Side-chain replacements in a minibinder against a blue-light sensor

A tyrosine on a strand of the target offered both its backbone and its aromatic ring to the starting design, a 70-residue minibinder. The target was a Roseobacteraceae protein of the BLUF family (sensors of blue light using FAD).

Target sequence: MGLYRLIYASTATDIDRDLLTNIIETSNRLNSKNYITGMMIFDNGYFLQLLEGERAFLTKRFLEISKDTHHNDIEILTCGPIHARLFTGWGARYLGSQGASSKILKRYQGGPEFNPYKFTSSNVEYLCLDMSTFAVSSNDVANKLSIAQ

Starting binder: RRRRYEIEVETPSGRRVIARIDADAGDMDLQPSLPRSSDDDDDDDEDLRRALRLALRIAFRLLDDDDDDD

Computed backbone of the complex, before any changes:
């Protein structure tokens, strides 16, 4: 069974933080259940999602995603076989304008604002690699909060 | 000085949800979770859902603290 990566862009429909939380919850559960790894990036009213997994599961998941009314104007940027996963699980990023993640994105975007529809198939693959090796605060954790339920 | 946070919420079964925040940059990163070994306990799934909601609620609150000029 071949390992595939699917990358798509979409435009959010009136999403606030509570709704975004619900979207992340659902995505985490459904992607993890089917061993789909990757990352969802939300910025400037746009989604960019990178999914890795077995082709049949990716296809089924994408069909579910395409019916979700929380976004529209869905465009596949690339879909194809890969040799290995870049992500160990599925995660999400909410990006600010001044963060290190924003600086990584700016290497690949042609203008001052995040617009994932402008990525080419080639440069979005390099972006995927950069995002897979980046962490928001891996070295300098100033504040740690542990909560047991 | 650096307003960086790591929030870890652990469920009763020992599953962990980790969010990392750079409040100065306005960034939040929900750490990619490992694939689950089992999904056969509805209470455990609900616990994980609650943990994720709590982690994100705290994360978004921390992101807003700079804009909270009160």
């Amino acid at each position: 069974m071949g390992l595939y990566r699917l990358i798509y862009a979409s435009t959010a429909t009136d999403i606030d933080r509570d709704l975004l939380t619900n979207i992340i919850e659902t995505s985490n559960r459904l992607n993890s259940k089917n061993y789909i790894t990757g990352m969802m990036i939300f910025d400037n009213g746009y989604f960019l999602q990178l999914l890795e997994g077995e082709r049949a599961f990716l296809t089924k998941r994408f069909l579910e995603i395409s019916k979700d009314t929380h976004h529209n104007d869905i465009e596949i940027l690339t879909c194809g076989p890969i040799h290995a996963r870049l992500f160990t699980g599925w995660g999400a990023r909410y990006l600010g304008s001044q963060g290190a993640s924003s600086k990584i994105l700016k290497r690949y975007q042609g203008g001052p604002e995040f617009n994932p529809y402008k990525f080419t198939s080639s440069n979005v693959e390099y972006l995927c690699l950069d995002m897979s090796t980046f962490a928001v605060s891996s070295n300098d954790v100033a504040n740690k909060l542990s909560i047991a339920q | 000085r650096r307003r960086r946070y790591e929030i870890e919420v652990e469920t009763p079964s020992g599953r962990r949800v980790i969010a990392r925040i750079d409040a100065d940059a306005g960034d939040m990163d929900l750490q990619p979770s490992l694939p689950r070994s089992s999904d056969d306990d509805d209470d455990d799934d609900e616990d994980l859902r609650r943990a994720l909601r709590l982690a994100l609620r705290i994360a978004f609150r921390l992101l807003d603290d700079d804009d909270d000029d009160d």

The binder's third strand paired with the target strand carrying that tyrosine, Y94, and its first strand paired with target N143 to Q149. Its helix lay along the target helix bearing R17, T21 and E25. All structures and binding outcomes here were computed, and none was measured.

Trial 1. F60V shortened a binder helix residue that lay against target R17 and Y94 and made a backbone hydrogen bond to R17. Introducing it gave far looser predicted binding than the starting design. No reliable pose emerged, but valine probably could not span the gap between the target's helix and strand.

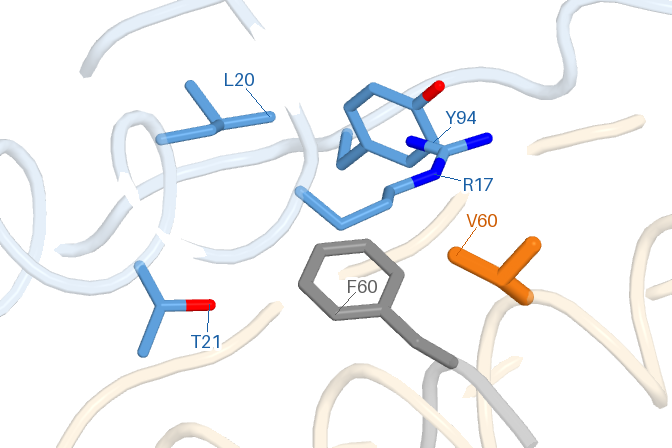
F60V near target R17, T21 and Y94, with the old side chain gray, the new one orange and target residues blue. The close-ups each come from a single predicted structure, whose polar contacts are dashed; the text counts only contacts that most of the models share.

Trial 2. D39E lengthened an acidic binder loop residue that had no lasting contact with the target. With it in place, the binder was predicted to match the incumbent, still the starting design. Glutamate kept the charge and found no partner either, and it was not retained.

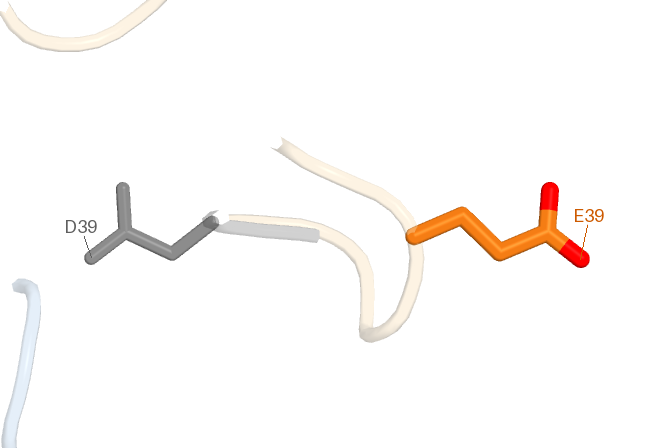
D39E, with the old binder laid onto the new pose and no target residue near enough to draw.

Trial 3. L63A trimmed a binder helix leucine that rested on target Y94. The change decreased predicted affinity. Alanine no longer reached the ring, and the binder's third strand lost contacts with target A92, G96 and V136, suggesting that covering Y94 also steadied the neighbouring strand.

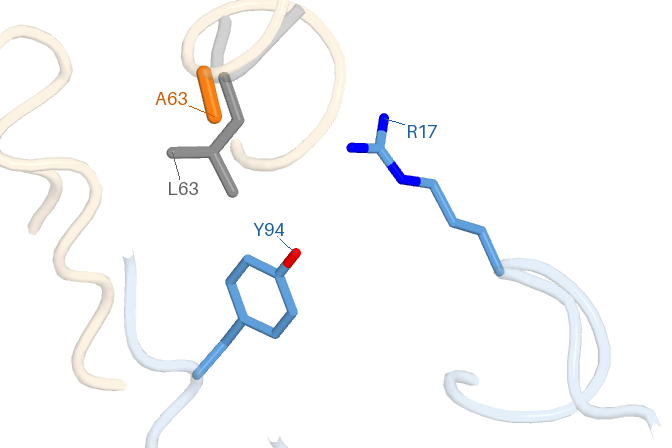
L63A beside target R17 and Y94.

Trial 4. Q31W replaced a glutamine on the binder's third strand that only grazed target W90. The modelled result was tighter binding, and this design became the incumbent. The indole settled against target M39, F87, W90 and G91. Burying this largely nonpolar patch apparently outweighed losses elsewhere, including the salt bridge from binder E6 to target K144.

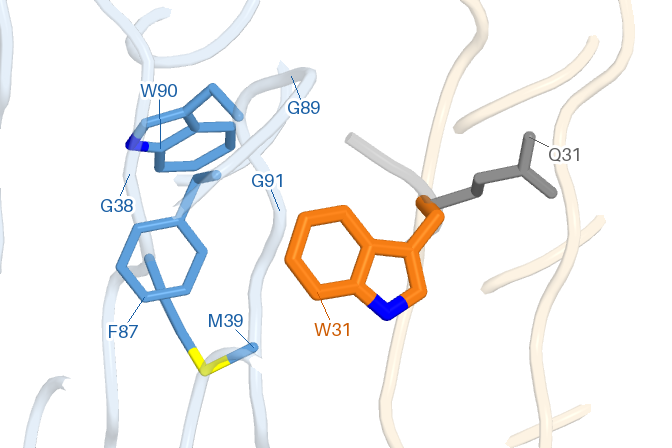
Q31W with target M39, F87, W90 and G91.

Trial 5. M28E and D29Y altered the same strand, where binder M28 met target Y94 through both backbone and side chain, and binder D29 touched target V136 and formed a salt bridge with R93. The variant was predicted to fall far short of the incumbent. It had no dependable pose. A carboxylate against the tyrosine ring or the loss of the ion pair could each have been responsible.

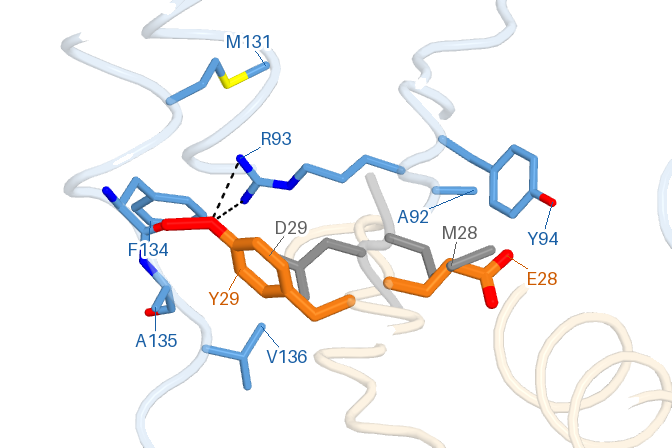
M28E and D29Y near target R93, Y94 and V136.

Trial 6. A25G changed a binder loop residue that brushed target Q98 and S101, while L54E changed a helix leucine lying on target I147. Together they sharply decreased computed affinity. Binder G25 gained backbone hydrogen bonds to target Q98 and G99, and E54 still met target I147, but binder V9 lost its hold on that isoleucine. The cost of putting a charge in this hydrophobic cluster probably exceeded any gain in the loop.

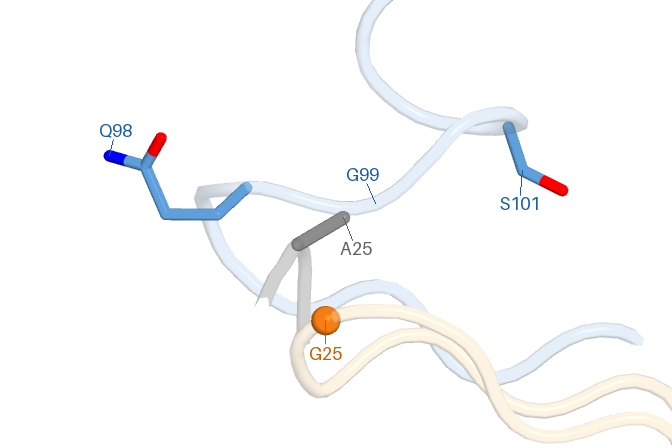
A25G beside target Q98, G99 and S101.

Trial 7. E10G removed the side chain of a binder residue whose backbone paired with target I147, and R49E reversed a charge lying against target E25. Predicted binding held steady, and neither was kept. Binder G10 preserved the pairing and extended it to target Q149. Binder E49 sat near the like charge of target E25 but formed a salt bridge with target R29, so repulsion and attraction may have cancelled.

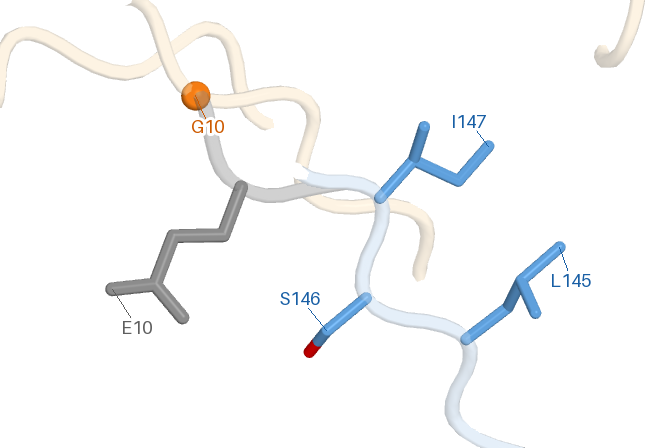
E10G alongside target L145, S146 and I147.

Trial 8. Y5R replaced a first-strand binder tyrosine that skimmed target S137, and L56M replaced a helix leucine seated on target T21 and I24. With both in place, the binder was predicted to underperform the incumbent by a wide margin. It could not be placed with confidence, so no contacts showed whether the added charge or the more flexible methionine mattered more.

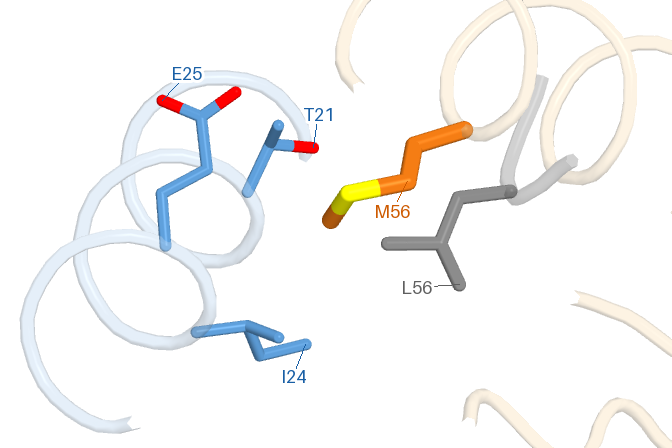
L56M facing target T21, I24 and E25.

Trial 9. E6L and E10M exchanged first-strand binder glutamates whose backbones bonded to target N143 and I147, respectively. The changes left expected affinity about the same, and the incumbent stayed. Binder L6 lay against target V141 and K144, and the pairing extended to target L145 and Q149. These positions seemed to work mainly through their backbones, which would also fit the glycine tolerated at position 10.

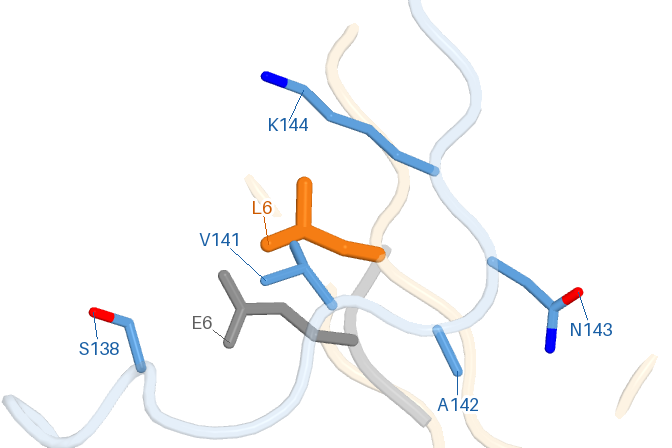
E6L near target V141, N143 and K144.

Trial 10. L34Y changed a binder loop leucine with no persistent partner, and L56H changed the leucine on target T21 and I24. Introducing the pair loosened predicted binding. Binder Y34 remained unengaged, while H56 hydrogen-bonded to target T21 and Y94 but left I24, and binder L63 came off target Y94. Polar bonds may have been a poor exchange for nonpolar packing, although H56 was not tested alone.

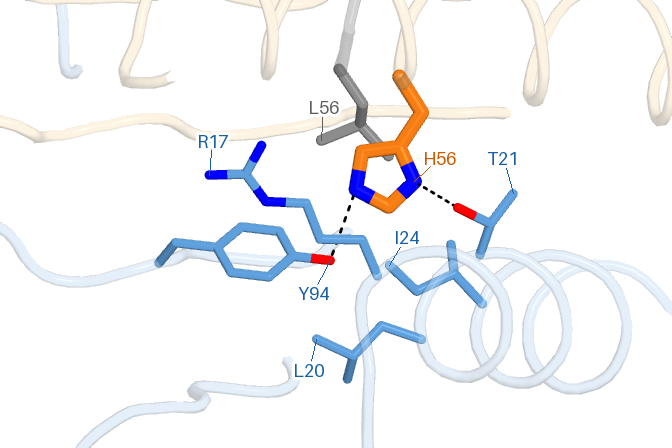
L56H with target T21, I24 and Y94.

Trial 11. L52K placed a charge where a binder helix leucine leaned on target E25 and N28. The modelled binder fell far below the incumbent. Lysine still touched target E25 and hydrogen-bonded to N28, but formed no salt bridge, and binder P32 lost contact with target N28. Despite its polar neighbours, this position seemed to suit a hydrocarbon, perhaps because a partly buried amine is costly to strip of water.

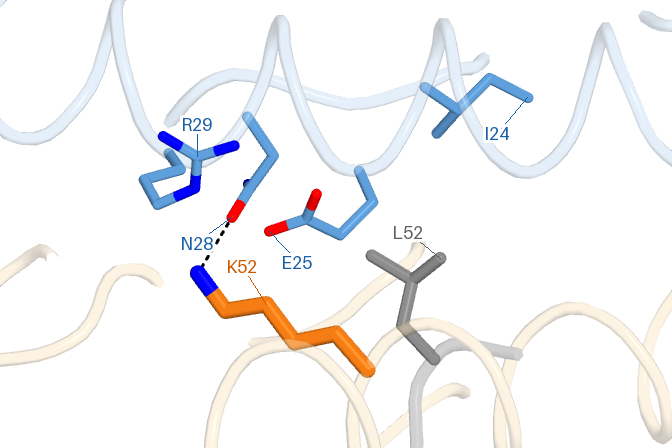
L52K beside target E25, N28 and R29.

Trial 12. W31H put a smaller, more polar ring in place of the binder indole covering target M39, F87, W90 and G91. The replacement lowered predicted affinity. Histidine held no stable contact with the target. Taken with the original glutamine, this suggested that the patch called for reach and a broad nonpolar face, which aromaticity alone did not supply.

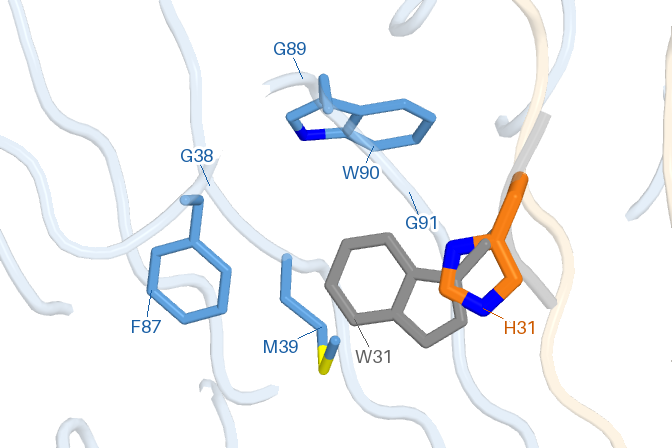
W31H with target M39, F87, W90 and G91.

Trial 13. I7L moved the branch point of a first-strand binder residue that had no regular target contact. Computed binding remained level, and the replacement was dropped. Leucine reached target L145 while binder V9 lost target I147, plausibly an even trade of hydrophobic contacts.

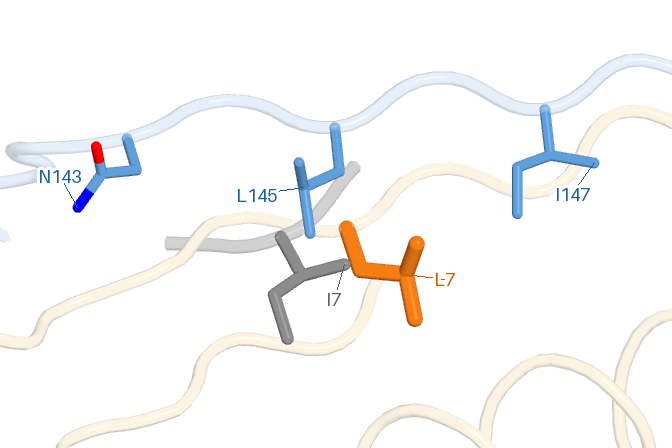
I7L near target N143, L145 and I147.

Trial 14. M28I and L52I installed isoleucines where binder M28 paired with and lay against target Y94, and where binder L52 touched target E25 and N28. With both in place, the binder was predicted to outbind the incumbent, and it took over that role. Both positions kept their partners; binder D27 regained a hydrogen bond to target G96, and binder F60 lost its bond to target R17. These contacts explained little. Stiffer, beta-branched side chains may have helped, but neither replacement could be credited separately.

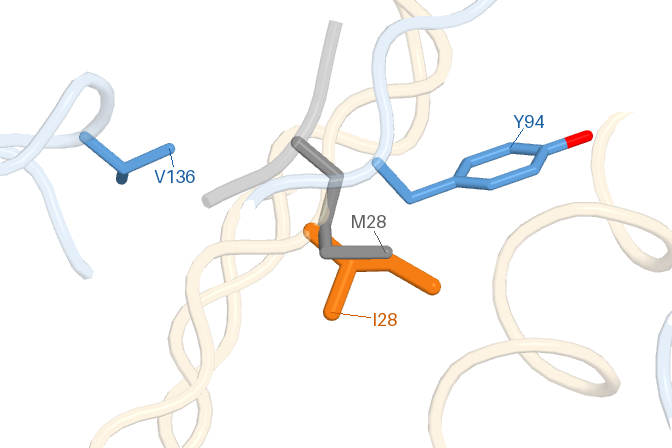
M28I beside target Y94 and V136.

Trial 15. Y5N replaced the binder tyrosine that, in the new incumbent, rested on target N143. The change reduced expected affinity. Asparagine made no lasting contact, and backbone bonds from binder E6 and E8 to target L145 and I147, respectively, disappeared. Asparagine is a poor strand former, so it may have frayed the pairing beyond its own position.

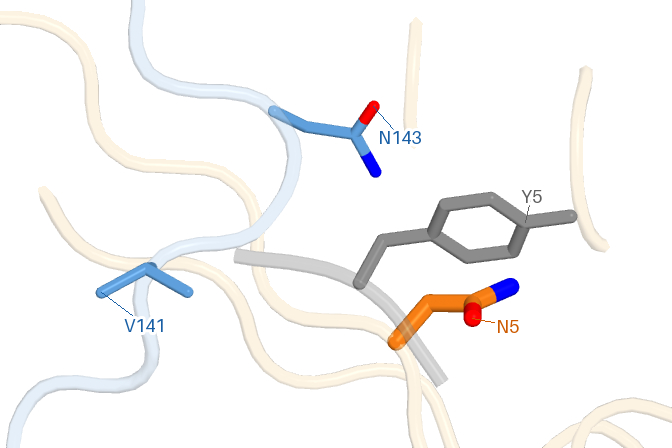
Y5N near target V141 and N143.

Trial 16. P32V replaced a proline on the binder's third strand that touched target N28. Predicted binding became looser. Valine kept that contact and added a backbone hydrogen bond with target W90, so the contacts did not account for the loss. Proline's restraint on the backbone may have been worth more than the new bond.

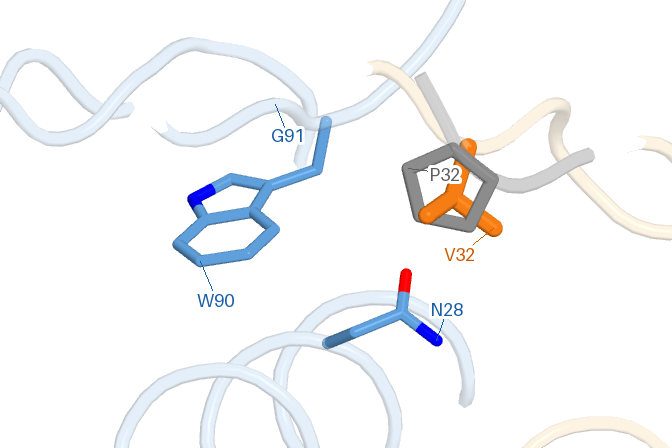
P32V with target N28, W90 and G91.

The best design overall came from trial 14 and carried Q31W, M28I and L52I. It was predicted to bind far better than the start, with a confidently modelled interface.

Final binder: RRRRYEIEVETPSGRRVIARIDADAGDIDLWPSLPRSSDDDDDDDEDLRRAIRLALRIAFRLLDDDDDDD

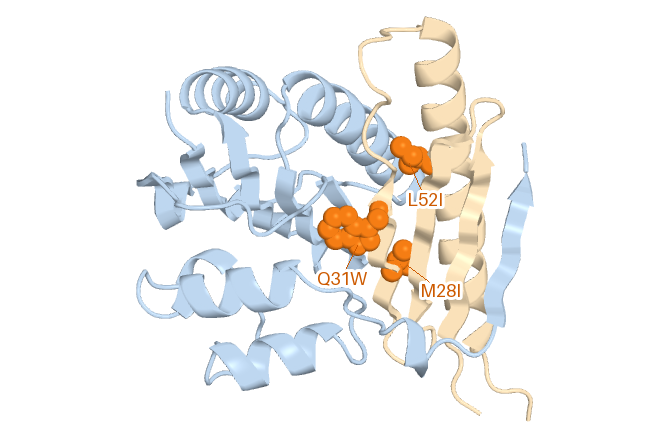
The final complex, with the target pale blue, the binder pale orange and side chains that differ from the start as orange spheres.

The predictions favored a binder that paired with two target strands: binder residues 4 to 10 along target N143 to Q149, and binder residues 26 to 30 along target A92 to G96. On that frame, they preferred tryptophan at binder position 31, over target M39, F87 and W90, the only gain traced to a single replacement. They also favored bulky nonpolar cover for target Y94 from binder I28, F60 and L63, along with tyrosine at binder position 5 and proline at 32.

On the binder helix, the favored design had aliphatic residues at 52 and 56 against the target helix and at 54 against target I147. Its salt bridges joined binder D29 to target R93, binder R49 and R53 to target E25, and binder D64 to target R17. The evidence at binder positions 28, 29, 54 and 56 came only from paired replacements, while 6, 7, 10, 39 and 49 tolerated the changes tried. The predictions argued against shrinking the side chains around target Y94, placing charge at binder positions 28, 52 or 54, and giving up nonpolar packing for extra hydrogen bonds.